# Reading an antibody interface with dihydroneopterin aldolase

The starting design is an antibody Fv that sits against a largely helical face of dihydroneopterin aldolase from Pseudomonadota. VH covers a hydrophobic patch and nearby acidic residues, while VL reaches neighbouring strands and loops. Every structure and binding change described here comes from computation, not experiment.

Target sequence: MNNFRDNTSLDLNYGQINIKNLIVPWSIGVFSYEKNKPQRVRINLTLKTNWEVNNLQDKIEKVVSYSDIVEGIKSLSVNGHINLVETLAKNIADLCLDDARIYKVCISIEKLDVYENVESVGIQAEFSRKY

Starting design: VH: QVQLQQSGADLVRPGASVKLSCTASGFDFTWSYMHWVKQRPEQGLEWIGRILGGAGRPKYAPKFQDKATLTADTSSNTAYLQLSSLTSEDTAVYYCGRLVQEPSWGQGTTLTVSS VL: DIVMTQSQKLMSTSVGDRVSITCKASQIIIINVAWYQQKPGQSPKPLIYLASNRWTGVPDRFTGSGSGTDFTLTINNVQSDDLADYFCLQLMYYPLTFGAGTKLELK

Predicted structure:
């Protein structure tokens, strides 16, 4: 369900930005053996945006900065422990939604080092801008 | 309850520097962008820049690039705006706040630059 | 930089009137506009986000409309408490930019 209200007679172009397989060491998990040992976390983001391609003028300031998002996530990864992947997903989504052009965030957070015989465990969630 | 408590009014001389503070509560400061806005009676509101509470990484409006320095401290949930080489044009009320998600504004800090 | 133009700097009105305050963006910003109310000595108070959505606690007499470059804040049945400065803010492109404001005063 799209919570973003199309309030216009304009022909809007909807797009998305994909950040695929961002792997970051992160202190995450509820068990005692996880509290002082970073794990590899794989992050996948789909950022739903509205934009007008004819107004870009080939200028970087006219687009959502995926670099700011990636570098922000990396910088925050060293700022203490997070217990739940759900909390990390919510925090990353809120970071993304602070750009007004983004109205929905689809996120996957996977822990890669939990089990020897399992590639990953994690969640997939969707967050929309609240009104 | 979201609260943004800004430092008190300040009177400074031209050429000095000043550091204004904004202490946040009631939301996750570490994962939030904090914005700074300048207001003058005849020139209105001007966006100075923003900073990510837990990471720093400030972004500035071009006209403030050489005037303002934004920093943040997660241990005190406090954002800072430092203004350098003060002139009479820096006399203004300065606000901190969140502008995009769940907007909230501090009470403002009046800065007066006078010789 | 996106210039947000509020062509009316001062509007005189009477209690009970309908007023419309306009804001024009220098480039297409779709619906990425917010409206603020500010009374003397106070910080700005959010009214409208995404062109037409009222923030919680804002009376129904405040309505926002428009898209693209042309935006309007309409106040129906103006009350004395509505006498303030009103300005728009575009949130689509950095630097974020404000309109110069429209002062609403009682006739």
């Amino acid at each position: 369900m799209n919570n973003f209200r199309d309030n216009t007679s304009l022909d809007l172009n909807y797009g998305q930005i994909n950040i695929k397989n961002l792997i970051v060491p992160w202190s995450i998990g509820v068990f005692s053996y996880e509290k002082n040992k970073p794990q590899r976390v794989r992050i996948n983001l789909t950022l739903k945006t509205n934009w007008e391609v004819n107004n870009l003028q080939d200028k970087i300031e006219k687009v959502v900065s995926y670099s700011d998002i990636v570098e922000g996530i990396k910088s925050l990864s060293v700022n203490g422990h997070i217990n739940l992947v759900e909390t990390l997903a919510k925090n990353i989504a809120d970071l993304c939604l602070d750009d007004a052009r983004i109205y929905k965030v689809c996120i996957s957070i996977e822990k890669l080092d939990v089990y020897e015989n399992v590639e990953s465990v994690g969640i997939q969630a969707e967050f929309s801008r609240k009104y | 309850q979201v609260q943004l408590q800004q430092s008190g009014a300040d009177l400074v001389r031209p050429g000095a520097s000043v550091k204004l503070s904004c202490t946040a509560s009631g939301f996750d400061f570490t994962w939030s962008y904090m914005h700074w806005v300048k207001q003058r009676p005849e020139q209105g509101l001007e966006w100075i820049g923003r900073i990510l509470g837990g990471a720093g990484r400030p972004k500035y409006a071009p006209k403030f690039q050489d005037k303002a320095t934004l920093t943040a401290d997660t241990s005190s949930n406090t954002a800072y705006l430092q203004l350098s080489s003060l002139t009479s044009e820096d006399t203004a009320v300065y606000y901190c706040g969140r502008l995009v998600q769940e907007p909230s504004w501090g009470q403002g800090t009046t800065l007066t630059v006078s010789s | 930089d996106i210039v947000m133009t509020q062509s009316q700097k001062l509007m005189s009105t009477s209690v009970g009137d309908r007023v419309s305050i306009t804001c024009k963006a220098s480039q297409i910003i779709i619906i990425n506009v917010a409206w603020y109310q500010q009374k003397p000595g106070q910080s700005p108070k959010p009214l409208i986000y995404l062109a037409s959505n009222r923030w919680t606690g804002v009376p129904d007499r405040f309505t926002g409309s428009g898209s693209g470059t042309d935006f309007t804040l309409t106040i129906n049945n103006v009350q004395s408490d509505d006498l303030a400065d009103y300005f728009c803010l575009q949130l689509m492109y950095y630097p974020l930019t404000f309109g110069a404001g429209t002062k609403l005063e009682l006739k």

Numbering runs sequentially along each chain, with no antibody numbering scheme. Binder residues are labelled VH or VL, and all others belong to the target.

VH Trp31 lies among Trp26, Leu76, Leu88, Asn91, Ile92 and Leu95. VH Arg50 and VH Lys59 form salt bridges with Asp68, and VL Ile30 rests on Leu12, Asn50 and Trp51. Each design modifies the current lead, initially this starting antibody, and is compared with it.

## VH CDR2 and the surrounding loops

Will tyrosine in place of VH Leu52 let the binder engage the target more strongly? No, predicted binding is far weaker. Leucine touches Leu76 and Leu95, but tyrosine keeps only Leu95. VH Trp31 also loses Leu95, and VH Arg50 loses its salt bridge, suggesting that the bulky ring unsettles its neighbours.

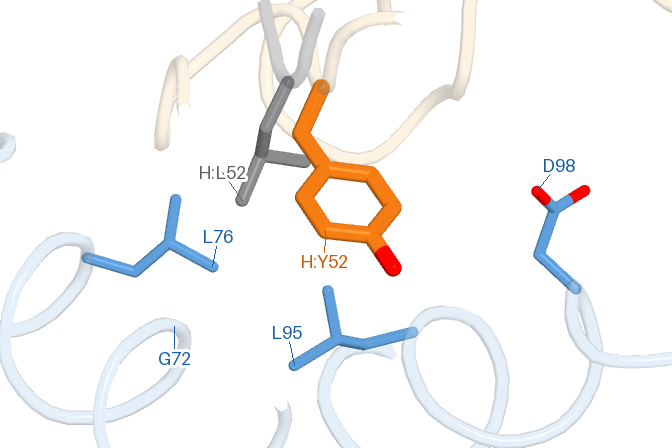
Tyrosine in place of VH Leu52 near Gly72, Leu76, Leu95 and Asp98, with the old side chain gray, the new one orange and target residues blue. Here and below, any dashes link polar atoms that lie close in one sampled model; the text follows the consensus of the predictions, so the two can differ.

Should we expect a boost from tyrosine in place of VH Arg50 and VL Ile28, arginine in place of VL Asn53, and methionine in place of VL Leu91? No, expect a steep decline. Tyrosine cannot reproduce the salt bridge to Asp68, and the replaced VL residues had little or no target contact. The model finds no reliable placement for this design, so the cause stays uncertain.

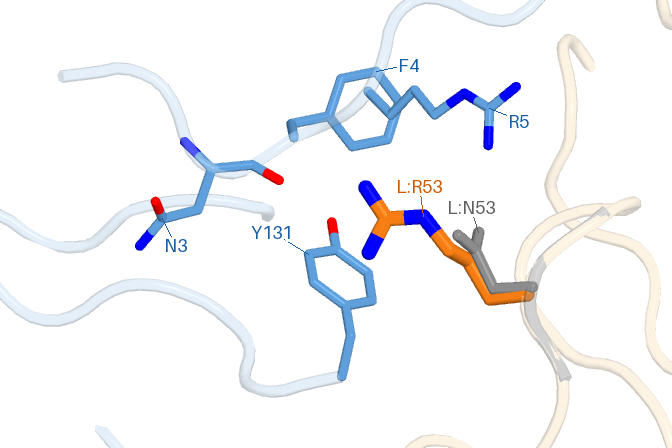
Arginine in place of VL Asn53, overlaid on the earlier pose near Asn3, Phe4, Arg5 and Tyr131.

Can a design with proline in place of VH Gly53, leucine in place of VH Val100, valine in place of VL Ile30 and alanine in place of VL Tyr93 out-bind the current lead? No, it is predicted to fall short. The smaller VL side chains give up packing on Leu12, Asn50, Trp51 and Lys62, which may explain the drop. VH Leu100 keeps Asp98 but loses Ala100, and the proline, like the glycine, makes no lasting contact.

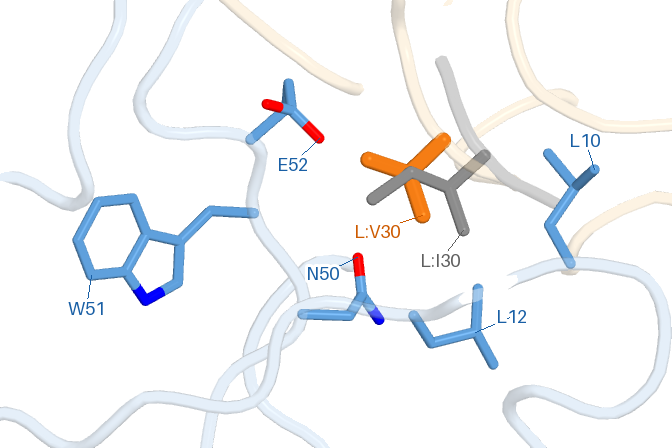
Valine in place of VL Ile30, near Leu12, Asn50, Trp51 and Glu52.

If proline in place of VH Ala55, threonine in place of VH Val100, alanine in place of VL Ser52 and isoleucine in place of VL Leu91 were the only differences, would binding stay the same? No, computed binding drops sharply. The proline adds Ser75, the threonine hydrogen-bonds to Asp98 and the isoleucine packs against Ala100, while the alanine loses a faint touch on Arg5. However, VH Leu52 leaves Leu76, and the VH Gly54 backbone loses its hydrogen bond to Asn79. Proline may distort this loop, though its effect is not isolated.

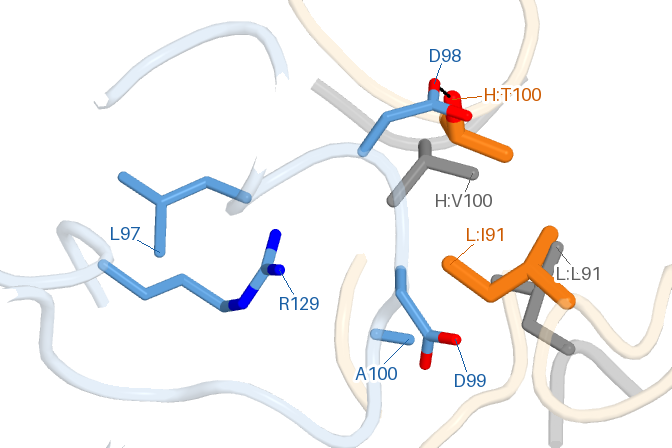
Threonine in place of VH Val100 and isoleucine in place of VL Leu91, near Asp98, Ala100 and Arg129.

## VL CDR1 and its partner loops

Does the modelled complex tighten or loosen with proline in place of VH Ala55, phenylalanine in place of VL Ile30, arginine in place of VL Asn32 and tyrosine in place of VL Ser52? It loosens greatly, and no dependable binding arrangement emerges. The larger VL side chains might crowd the interface, and VL Arg32 would bring positive charge near Arg101, but there are no trustworthy contacts to check this against.

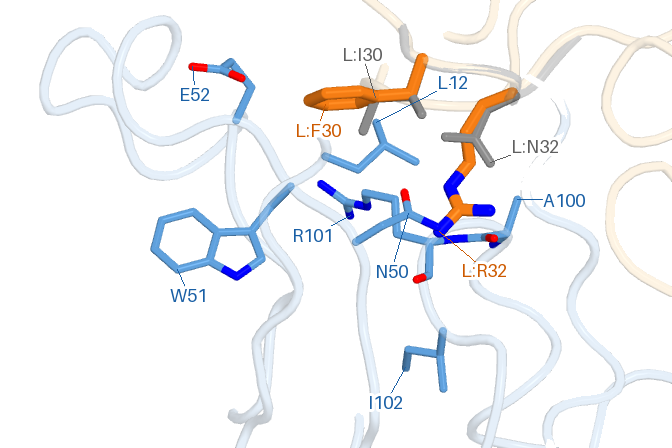
Phenylalanine in place of VL Ile30 and arginine in place of VL Asn32, overlaid on the earlier pose near Leu12, Trp51 and Arg101.

Are phenylalanine in place of VH Leu52, leucine in place of VL Ile30, threonine in place of VL Asn53 and isoleucine in place of VL Tyr93 tolerated together? No, much predicted affinity is lost, and the contacts do little to explain it. VL Leu30 keeps its partners, VL Thr53 reaches Tyr131, and VL Ile93 adds Glu61. VH Phe52 adds Gly72, but VH Ala55 loses Leu76, so a ring may again be crowding the loop.

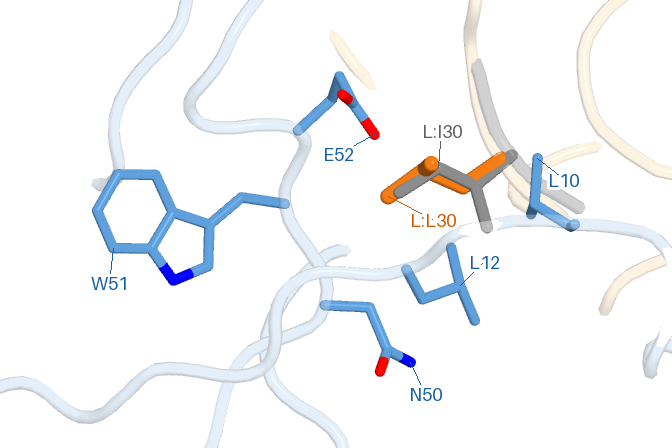
Leucine in place of VL Ile30, near Leu12, Asn50 and Trp51.

## Around the target's Asp98 and Arg101

Will leucine in place of VH Val100, by itself, strengthen engagement? No, predicted binding is about as strong as before. The longer side chain adds Asp99 to its contacts with Asp98 and Ala100, and VL gains contacts with Arg129 and Tyr131. This site seems to accept either aliphatic residue.

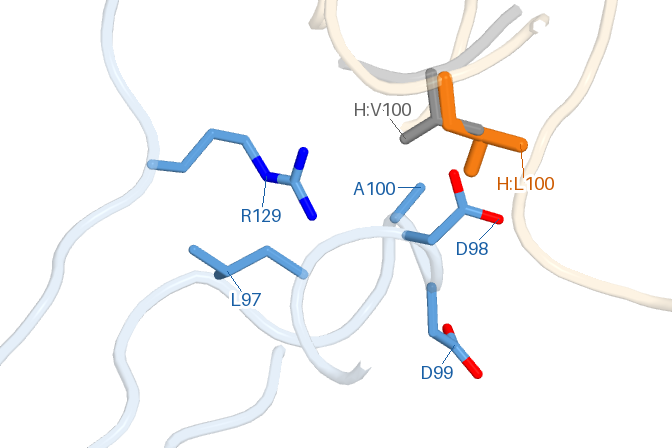
Leucine in place of VH Val100, near Asp98, Asp99 and Ala100.

Should we expect phenylalanine in place of VH Tyr33 to boost binding? No, expect essentially no change. Both rings lie against Leu95 and Asp98, so the hydroxyl appears dispensable.

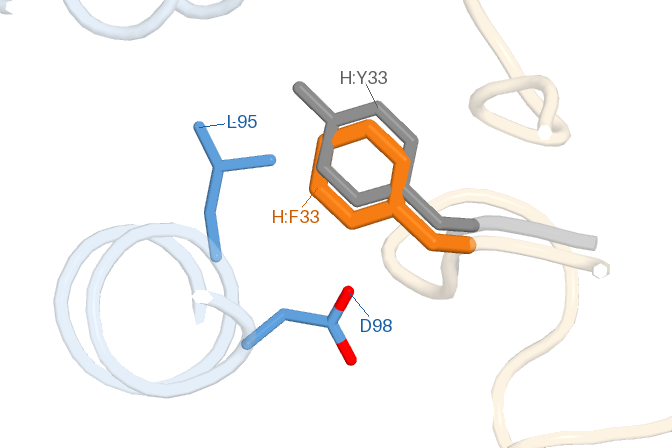
Phenylalanine in place of VH Tyr33, beside Leu95 and Asp98.

Can a design with asparagine in place of VL Met92 out-bind the current lead? Yes, the model says it can, and this change is carried forward. Both residues pack against Arg101 and hydrogen-bond to it through their backbone. The gains appear elsewhere: VH Val100 and VH Gln101 reach Arg129, and VL Asn32 settles on Ala100. A shorter, polar side chain may let the antibody sit closer.

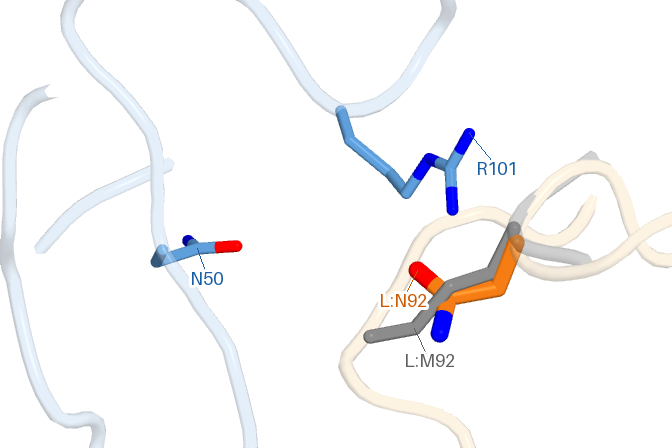
Asparagine in place of VL Met92, near Asn50 and Arg101.

## VH CDR1 and the VL rim

If asparagine in place of VH Asp28 were the only difference, would binding stay the same? Yes, roughly so in the prediction. A glancing contact with Asn91 becomes a hydrogen bond, perhaps worth little because water competes for such polar groups. The current lead keeps aspartate.

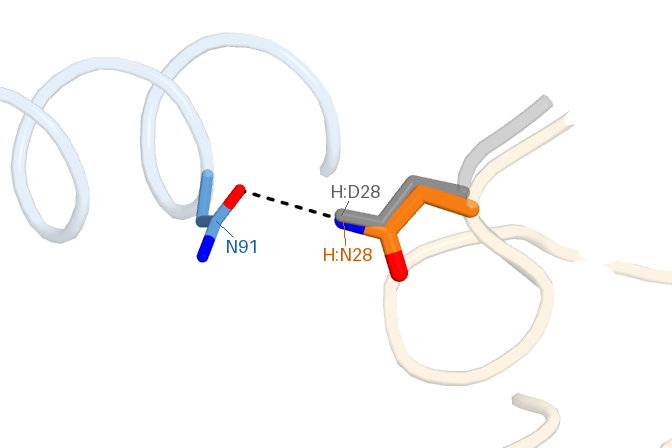
Asparagine in place of VH Asp28, beside Asn91.

Does tryptophan in place of VL Tyr49 tighten or loosen the modelled complex? Neither, to any clear degree, and it is not kept. Both rings rest on Tyr131. VH His35 and VH Arg50 gain polar contacts with Asp98, while VH Tyr33 loses its backbone hydrogen bond there and VH Val100 leaves Arg129, so gains and losses may cancel.

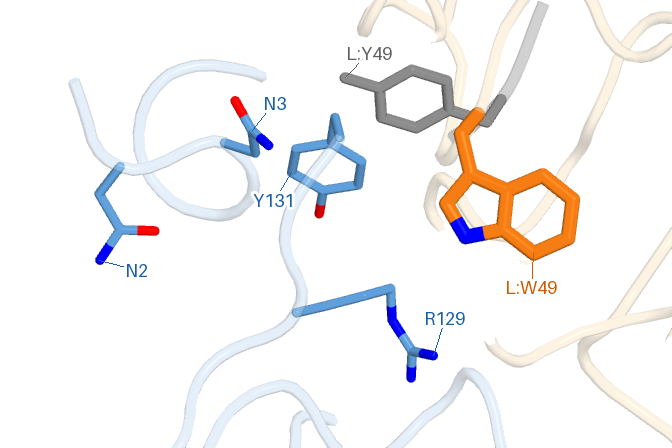
Tryptophan in place of VL Tyr49, near Arg129 and Tyr131.

Are phenylalanine in place of VH Trp31, leucine in place of VH Val100 and VL Tyr49, and isoleucine in place of VL Tyr94 tolerated together? Yes, predicted affinity even improves, and this design becomes the current lead. VH Phe31 trades Leu95 for Ile82, perhaps fitting the hydrophobic patch better. VH Leu100 holds Ala100 and Arg129, VL Leu49 keeps Tyr131, and VL Ile94 stays clear of the target.

Nearby, VH Thr30 reaches Asn79, VH Asp28 hydrogen-bonds to Asn91, and VH His35 bonds to Asp98, although VH Arg50 releases Asp68. No single change can take the credit.

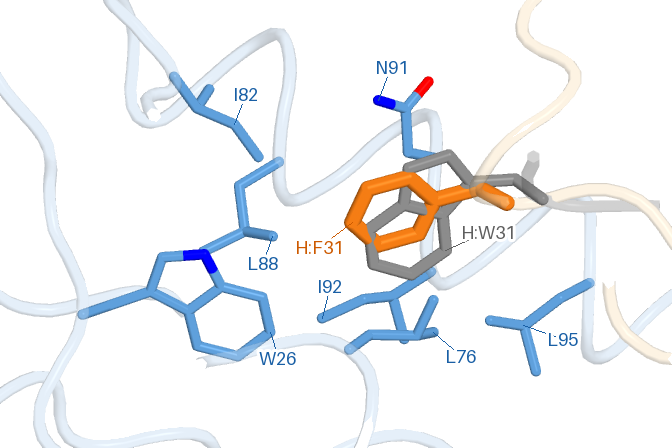
Phenylalanine in place of VH Trp31, among Trp26, Leu76, Ile82, Leu88, Asn91, Ile92 and Leu95.

Will tyrosine in place of VH Asp28, asparagine in place of VL Ile28, aspartate in place of VL Asn32 and glutamine in place of VL Leu91 strengthen engagement? No, predicted binding is much weaker. The tyrosine loses the hydrogen bond to Asn91, and VL Asn28 swaps packing on Leu10 and Glu52 for a hydrogen bond to Glu52. VL Asp32 still contacts Ala100, which the glutamine only grazes. The antibody shifts, and VH His35 and VH Arg50 let go of Asp98, plausibly adding to the cost.

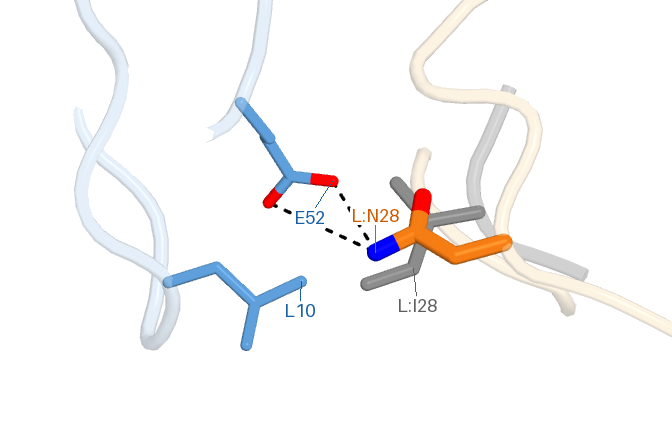
Asparagine in place of VL Ile28, near Leu10 and Glu52.

Should we expect a boost from tryptophan in place of VH Phe31, tyrosine in place of VL Leu49 and VL Trp55, and serine in place of VL Tyr93? No, expect a large decline. Both new tyrosines keep Tyr131, but the serine loses Lys62. The tryptophan trades Ile82 for Leu95, and the recently gained contacts of VH Asp28, VH Thr30 and VH His35 vanish. This fits a preference for phenylalanine without proving it.

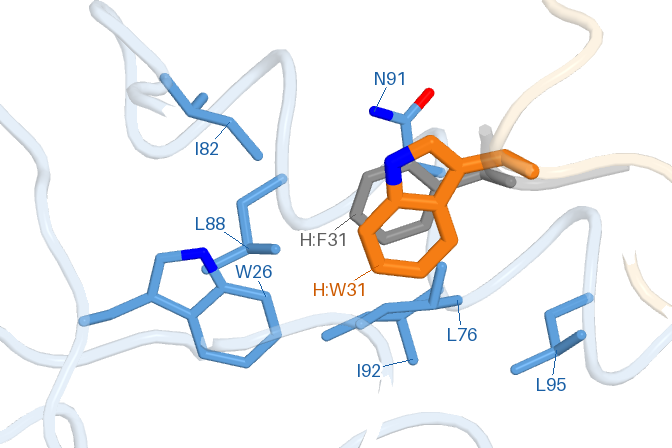
Tryptophan in place of VH Phe31, among Trp26, Leu76, Ile82, Leu88, Asn91, Ile92 and Leu95.

## What the target asks of a binder

The best design carries VH Phe31, VH Leu100, VL Leu49, VL Asn92 and VL Ile94. It has a confidently modelled interface and is predicted to bind far better than the start.

Its sequence: VH: QVQLQQSGADLVRPGASVKLSCTASGFDFTFSYMHWVKQRPEQGLEWIGRILGGAGRPKYAPKFQDKATLTADTSSNTAYLQLSSLTSEDTAVYYCGRLLQEPSWGQGTTLTVSS VL: DIVMTQSQKLMSTSVGDRVSITCKASQIIIINVAWYQQKPGQSPKPLILLASNRWTGVPDRFTGSGSGTDFTLTINNVQSDDLADYFCLQLNYIPLTFGAGTKLELK

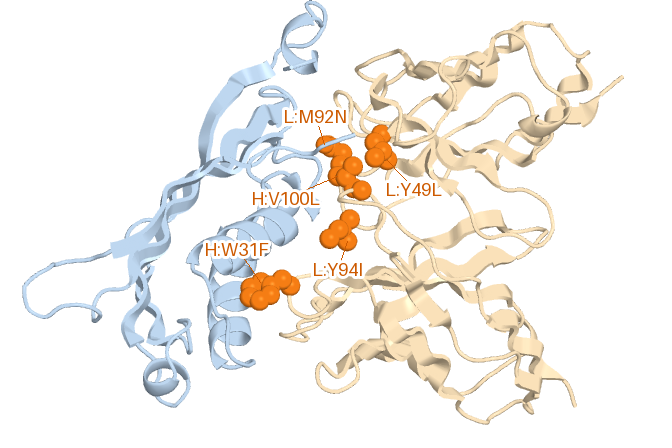
The whole final complex, with the target pale blue, the binder pale orange and side chains that differ from the start as orange spheres.

The predictions favor an aromatic residue at VH 31, probably phenylalanine, for the hydrophobic patch, with VH Leu52 and VH Ala55 against Leu76. Around these, they favor polar partners: VH Asp28 for Asn91, the VH Gly54 backbone for Asn79, VH His35 and VH Arg50 for Asp98, and VH Arg57 and VH Lys59 for Asp68.

In VL, asparagine at 92 beside Arg101 is the only change predicted to help on its own. The favored design also keeps VL Ile28 on Leu10, VL Ile30 on Leu12 and Trp51, and VL Tyr93 on Lys62. There is latitude for either tested ring at VH 33 and for valine or leucine at VH 100.

The predictions argue against tyrosine at VH 52. More tentatively, since these changes came in groups, they disfavor phenylalanine there, proline in VH CDR2, and smaller residues at VL 93. An added contact is not enough if the surrounding loops lose their fit.